The surface this binder covers is one face of an arginine-rich helix, along with the adjoining loop and strand edges, on the UPF0102 protein E6G45_07550 from Actinomycetota. All structures and binding outcomes here come from computational prediction, and none is an experimental measurement.

The target sequence is MSAKKKQPPGSPPSRASTRAIGSRAERRVLWHYRLRGYRILGANVWIGGYELDLVVRRGGTLVFCEVKAKGGRDRGDPLEMVSPEKQRRLRRAAEAWLAANLEHAGLDVRFDVLALREGRLERVPL

The starting minibinder, 91 residues long, is LLEEVKRRLEELKAGFKARLRELREAVKEGNPELASFIAFVIDELDGVTADQFRRHAEEIPEELDEEEVQAFKRRIDGNIEELVEEGRRSQ

The predicted pose of the binder on its target:
């Protein structure tokens, strides 16, 4: 049930504030999609050996969104934070999710990675 | 064509931002966390088009009749109520 909080393979440096930071980031990402007319189909979904943070849909577009929990302190290149291997895992998890949720098959699929930095959401390129 | 509908939707979005600014000022001293969250929402709206602002709408209708205007205003009020409620839970 609480698998989302334990998924960081890169081990966050400060566990004392992990829940509060993740909660702030998740809430802001949720409103990012709500303001743009998306419906939330799932949150913190464990499937295919990987946790999907958010699954949202608007019309014919289905989005799998990852929320970066270690925002503000990570000054590195955002592309370096999303390795090709992590991208493949995300795609495999999305495929597993679609196989389990056939009513959403056939949509245009998009992958978003968003990080909360200094009160703003930043898109991490894939 | 759709320019009049888009203009009307931008007016509704601007009204929503104005109401959020009033709310932010009203809660700024007593609940700075809620004020910060409202500031985030205001900033996000600069990147939201008028048609995206409509709930579940992918297209802009050719006409924006009175029923749709009232539905939009109800959605705005609901979003404001949710922001207030989320701020209370954060505290």
């Amino acid at each position: 049930m609480s698998a989302k909080k334990k998924q960081p393979p890169g081990s966050p440096p400060s566990r004392a504030s992990t829940r509060a930071i993740g909660s702030r980031a998740e809430r802001r990402v949720l409103w990012h999609y709500r303001l743009r007319g998306y419906r939330i189909l799932g949150a913190n979904v464990w499937i295919g050996g990987y946790e999907l943070d958010l699954v949202v849909r608007r019309g014919g577009t289905l989005v799998f969104c990852e929320v970066k929990a270690k925002g503000g302190r990570d000054r590195g290149d955002p592309l370096e934070m999303v390795s090709p291997e992590k991208q493949r895992r995300l795609r495999r998890a999305a495929e597993a999710w679609l196989a389990a949720n056939l009513e959403h098959a056939g949509l245009d699929v998009r992958f978003d990675v968003l990080a909360l930095r200094e009160g703003r959401l930043e898109r991490v390129p894939l | 064509l759709l320019e009049e509908v888009k203009r009307r939707l931008e007016e509704l979005k601007a009204g929503f931002k104005a109401r959020l600014r009033e709310l932010r000022e009203a809660v700024k001293e007593g609940n700075p966390e809620l004020a910060s969250f409202i500031a985030f929402v205001i900033d996000e709206l600069d990147g939201v088009t008028a048609d995206q602002f409509r709930r579940h709408a992918e297209e802009i209708p050719e006409e924006l009749d009175e029923e749709e205007v009232q539905a939009f205003k109800r959605r705005i009020d609901g979003n404001i109520e949710e922001l207030v409620e989320e701020g209370r839970r954060s505290q």

On the target helix, W31 and L35 form a hydrophobic patch, bordered by R24, R27, R28, H32, R34 and R36. The binder meets it mainly with its second and third helices. Mutated residues always belong to the binder, and each variant is built on and compared with the best design so far, the baseline.

We begin with V48Q in helix 2, where the valine rests against the target's L35 and R36. The variant severely underperforms in silico. No reliable binding arrangement emerges, perhaps because a longer, polar side chain fits poorly against the leucine.

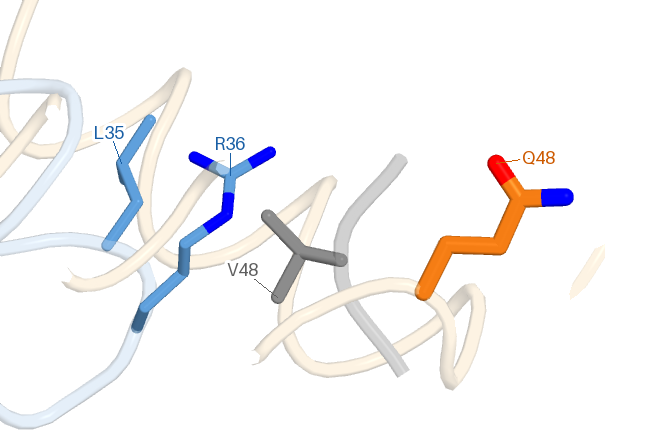
V48Q beside the target's L35 and R36, with the old side chain in gray, the new one in orange and target residues in blue. These views use one predicted model apiece and draw its polar contacts as dashes; the description keeps to bonds found in a majority of the models.

F16K replaces a helix 1 phenylalanine that only grazes the target's L35. The predicted effect is strongly negative, and the binder's placement becomes uncertain. So light a contact hardly explains this, but the ring may support the binder's own core, where lysine would be costly.

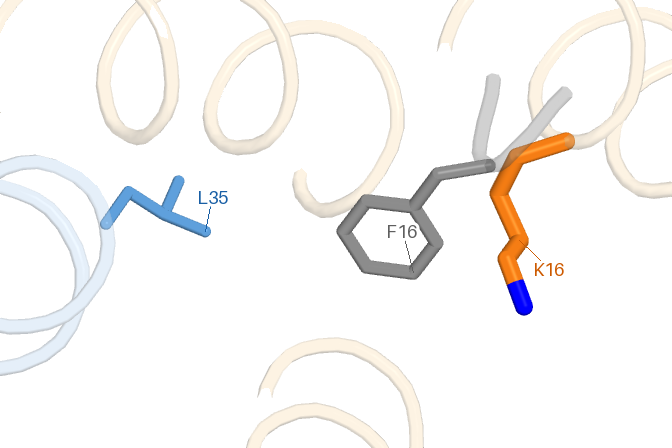
F16K near the target's L35.

H56F changes a helix 2 histidine that leans on the target's R39. The modelled interaction gets much stronger, and this variant becomes the baseline. The phenylalanine lies against target W31, R34 and L35, and covering that patch with a nonpolar ring plausibly outweighs the loss of D43's salt bridge to target R120 and N79's contact with W31.

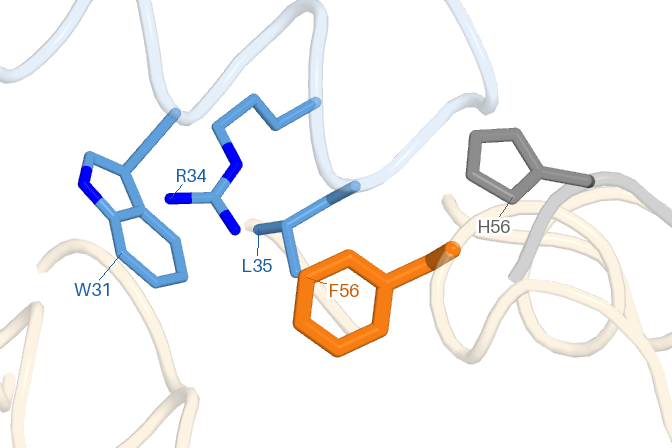
H56F with the target's W31, R34 and L35.

The next variant pairs F40L and Q52E in helix 2. F40 touches the target's R28 and L121, and Q52 touches its R36. Together the mutations are predicted to weaken binding greatly. E52 keeps its contact and adds a salt bridge to target R58, but L40 no longer reaches L121, and hydrogen bonds to target R28 and R34 disappear elsewhere. Shrinking the ring may be the problem, though the two effects cannot be separated.

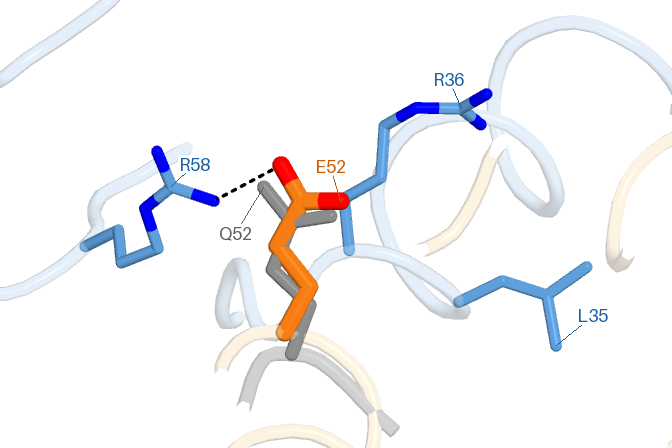
Q52E with the target's L35, R36 and R58.

D65Y and N79M both fall in helix 3, where D65 has no lasting target contact and N79 hydrogen-bonds to the target's R34. This variant outperforms the baseline in silico and replaces it, with H56F carried along. Y65 stays off the interface, while M79 settles against target W31, R34 and L35, a good setting for a flexible, nonpolar chain. The binder shifts, so that V41 reaches W31 and D43 and D51 form salt bridges with target R120 and R58, while F56 leaves W31. Methionine looks the likelier contributor, but this pair alone cannot establish that.

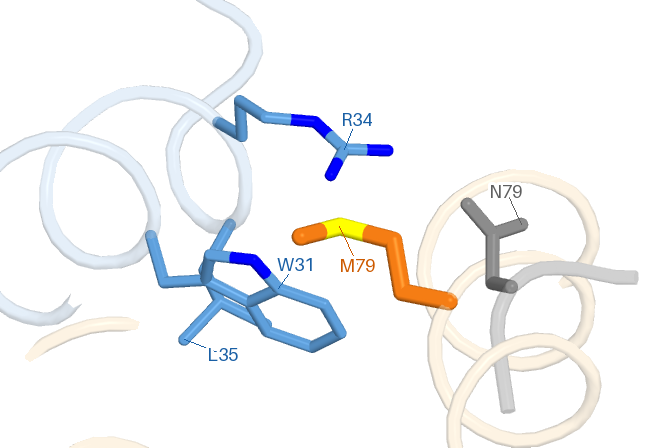
N79M with the target's W31, R34 and L35.

F37I and F40Y alter neighbouring rings on helix 2, the first lying across target R27, R28 and W31, the second across R28 and L121. The combination is predicted to be deleterious. Y40 keeps its partners, reaches W31 and hydrogen-bonds to the backbone of R28, but I37 loses R28, and the D43 salt bridge breaks. Either the branched isoleucine or the added hydroxyl could be upsetting the fit.

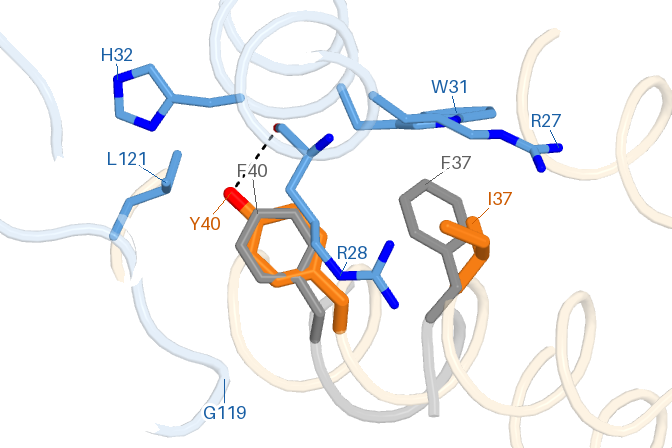
F37I and F40Y among the target's R27, R28, W31 and L121.

E33S and E86D shorten two glutamates: E33 in helix 2 forms salt bridges with target R24 and R28, and E86 in helix 3 forms one with R27. The modelled interaction gets weaker. S33 makes no persistent contact, D86 hydrogen-bonds to target W31 instead, and the D43 and D51 salt bridges also go. Reaching these arginines probably takes length as well as charge.

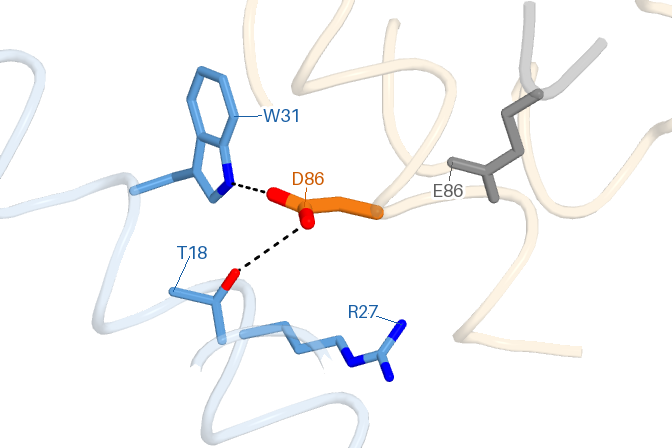
E86D with the target's R27 and W31.

R75D reverses the charge of a helix 3 arginine that hydrogen-bonds to the backbone of target L35 and touches G37. The mutation is predicted to be neutral, so the baseline stands. The aspartate holds no regular contact, which suggests that the arginine's interactions add little.

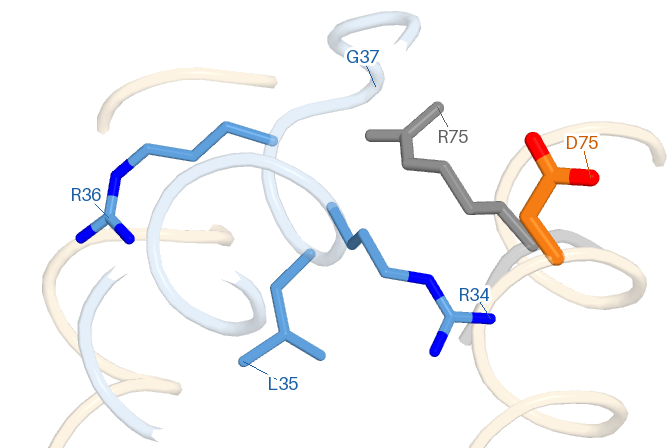
R75D near the target's R34, L35, R36 and G37.

M79Q swaps the methionine lying against target W31, R34 and L35 for an amide of similar length. Here the predicted effect is negative. Q79 hydrogen-bonds to R34, as the original asparagine did, and the binder shifts, returning F56 to W31 and breaking the D51 salt bridge. This single change supports the idea that nonpolar contact at position 79 is worth more than the hydrogen bond.

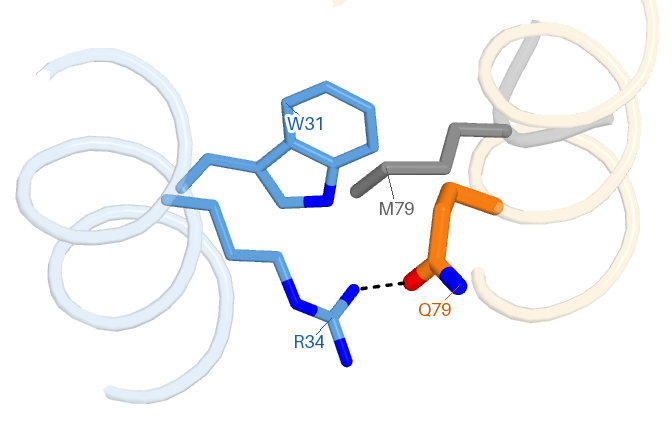
M79Q with the target's W31 and R34.

E33Q and E44K come together in helix 2. E33 pairs with target R24 and R28, while E44 hydrogen-bonds to H32 and forms a salt bridge with R36. The variant is predicted to be highly deleterious, and no dependable docking is found. Removing one negative charge and reversing another likely sets the binder against this positive surface.

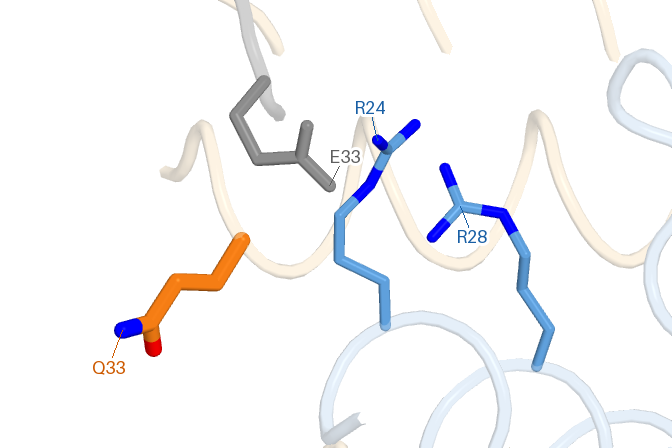
E33Q with the target's R24 and R28.

S36G removes a helix 2 hydroxyl that hydrogen-bonds to target R28, and R75N replaces the arginine that contacts target L35 and G37. Predicted binding is essentially unchanged, and neither mutation is kept. G36 merely brushes R28, E33 loses its salt bridge to that arginine, and N75 hydrogen-bonds to the backbone of target R34. These polar contacts appear to be dispensable or exchangeable.

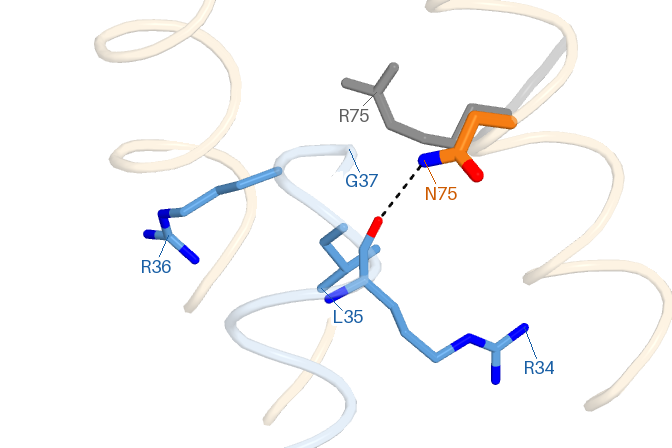
R75N with the target's R34, L35, R36 and G37.

V41I adds a methyl group to a helix 2 valine nestled against the target's W31 and L35. The variant performs about as well as the baseline in silico, and valine stays. Isoleucine touches the same residues, so the site seems to have room for it without rewarding it.

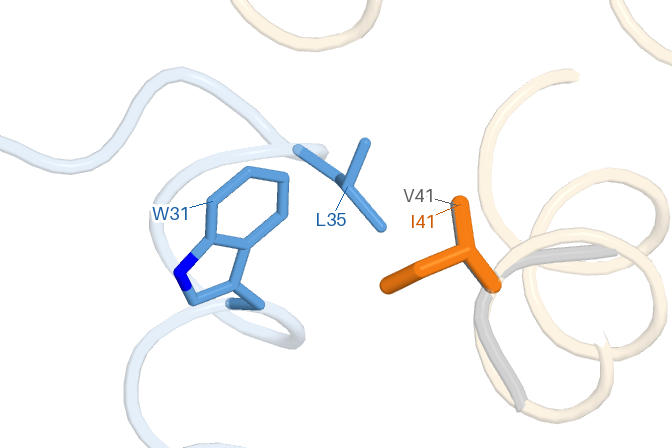
V41I with the target's W31 and L35.

E44R changes only the glutamate that engages target H32 and R36. The modelled interaction gets far weaker, with no trustworthy placement of the binder. Repulsion from R36 is a likely cause, and the result suggests that E44K could account for the earlier double mutant's decline by itself.

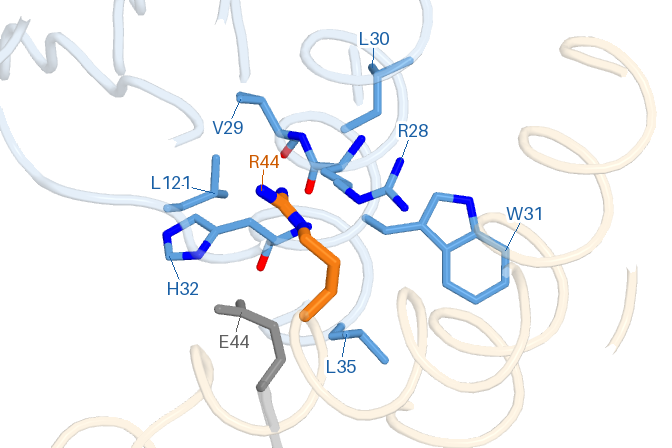
E44R among the target's R28, W31, H32 and L35.

E33Y and F37W put large aromatics in place of the glutamate paired with target R24 and R28 and the phenylalanine spanning R27, R28 and W31. This variant underperforms in silico. W37 keeps the same partners and Y33 still leans on R24, but the salt bridges from position 33 and the S36 hydrogen bond vanish. Extra bulk apparently does not make up for lost charge pairing.

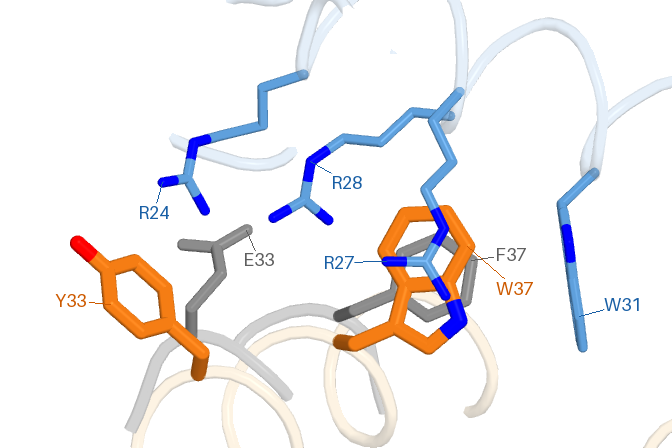
E33Y and F37W with the target's R24, R27, R28 and W31.

In helix 3, L83F enlarges a leucine touching target W31, and E86A removes the carboxylate paired with target R27. The pair is predicted to weaken binding substantially. F83 still meets W31 and A86 scarcely reaches R27, while the binder shifts, pulling V41 off W31 and D51 away from target R58. Crowding at the tryptophan, the missing salt bridge or both could be responsible.

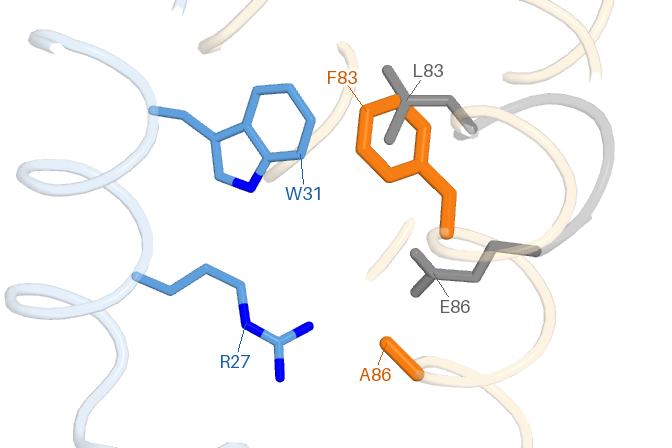
L83F and E86A with the target's R27 and W31.

F40Q and V48Y replace the ring against target R28 and L121 and the valine against L35 and R36. Their predicted effect is sharply negative. Q40 hydrogen-bonds to R28 but gives up L121, Y48 hydrogen-bonds to the backbone of L35, and E33 and S36 lose their hold on R28. Even with added salt bridges from E44 and D51, the new polar contacts seem a poor trade for the original nonpolar fit.

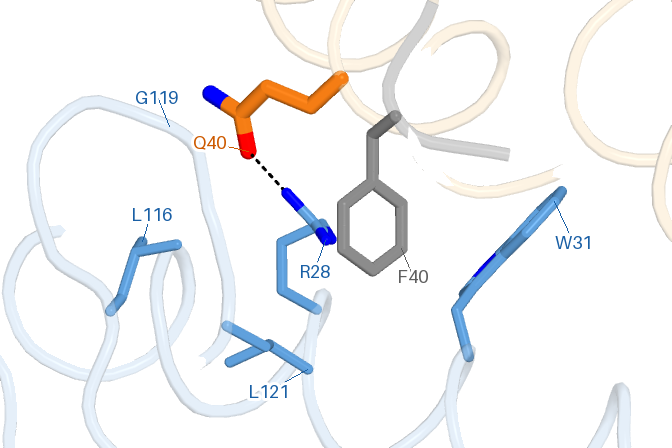
F40Q with the target's R28, W31, G119 and L121.

E33I and R75Y replace the glutamate bridging target R24 and R28 and the arginine beside target L35 and G37. The variant underperforms by a wide margin in silico. I33 only skims R24, Y75 finds no stable partner, and the binder's V41 and I76 both come away from L35. Since position 75 tolerates other replacements, losing E33 is a natural suspect, though tyrosine's bulk may also matter.

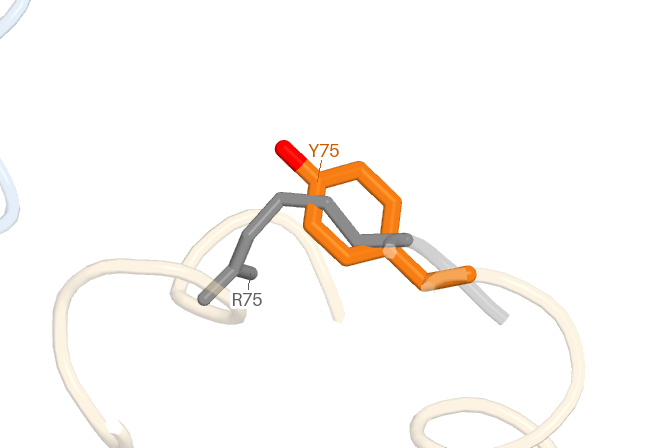
R75Y, with no target residue near enough to be drawn.

R24Y changes the binder's own R24, a helix 1 residue without sustained target contact, while F37L trims the ring across target R27, R28 and W31. The combination is predicted to be neutral and is not adopted. Y24 remains off the interface, and L37 keeps all of the ring's partners, unlike isoleucine earlier. Position 37 therefore seems to need suitable shape more than aromaticity.

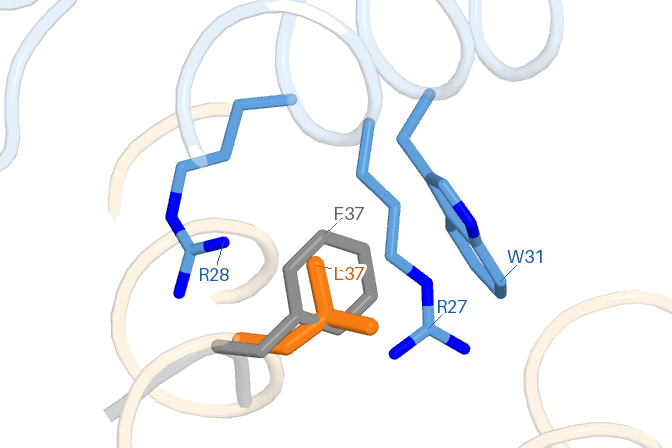
F37L with the target's R27, R28 and W31.

The best design overall carries H56F, D65Y and N79M. It is predicted to bind far more strongly than the starting design, with a confidently modelled interface.

Its sequence is LLEEVKRRLEELKAGFKARLRELREAVKEGNPELASFIAFVIDELDGVTADQFRRFAEEIPEELYEEEVQAFKRRIDGMIEELVEEGRRSQ

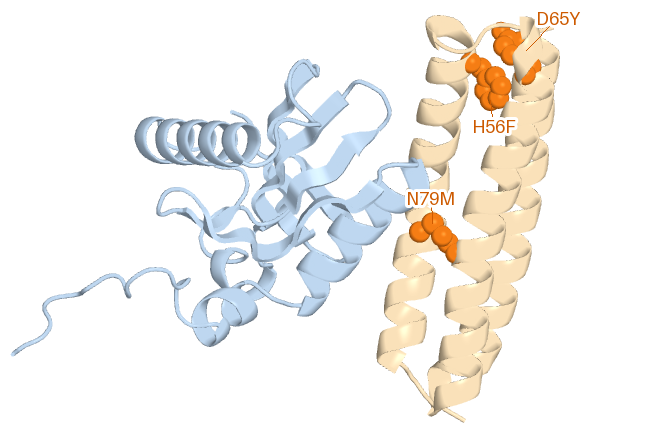
The final complex, with the target in pale blue, the binder in pale orange and the side chains that differ from the start as orange spheres.

For this target, the predictions favor nonpolar cover over W31 and L35, supplied by the binder's F37, V41, V48, I76, M79 and L83, with F40 extending it to target R28 and L121. Methionine is preferred to glutamine at 79, and a small hydrophobe suits 48. Isoleucine is tolerated at 41, as leucine appears to be at 37. F56 brings the largest predicted gain, yet has no steady target contact in the final model, so its role there is uncertain. Any benefit from Y65 is unproven.

Around that patch, the predictions favor glutamates facing the target's arginines: E44 toward R36, E33 toward R24 and R28, and E86 toward R27. The evidence is most direct for E44, since E33, E86 and F40 are only ever changed alongside another residue. Position 75 can be aspartate or asparagine at no evident cost. The changes the predictions most clearly disfavor are a positive charge at 44, lysine in place of F16, and polar side chains at 48 or 79, even where they offer a new hydrogen bond.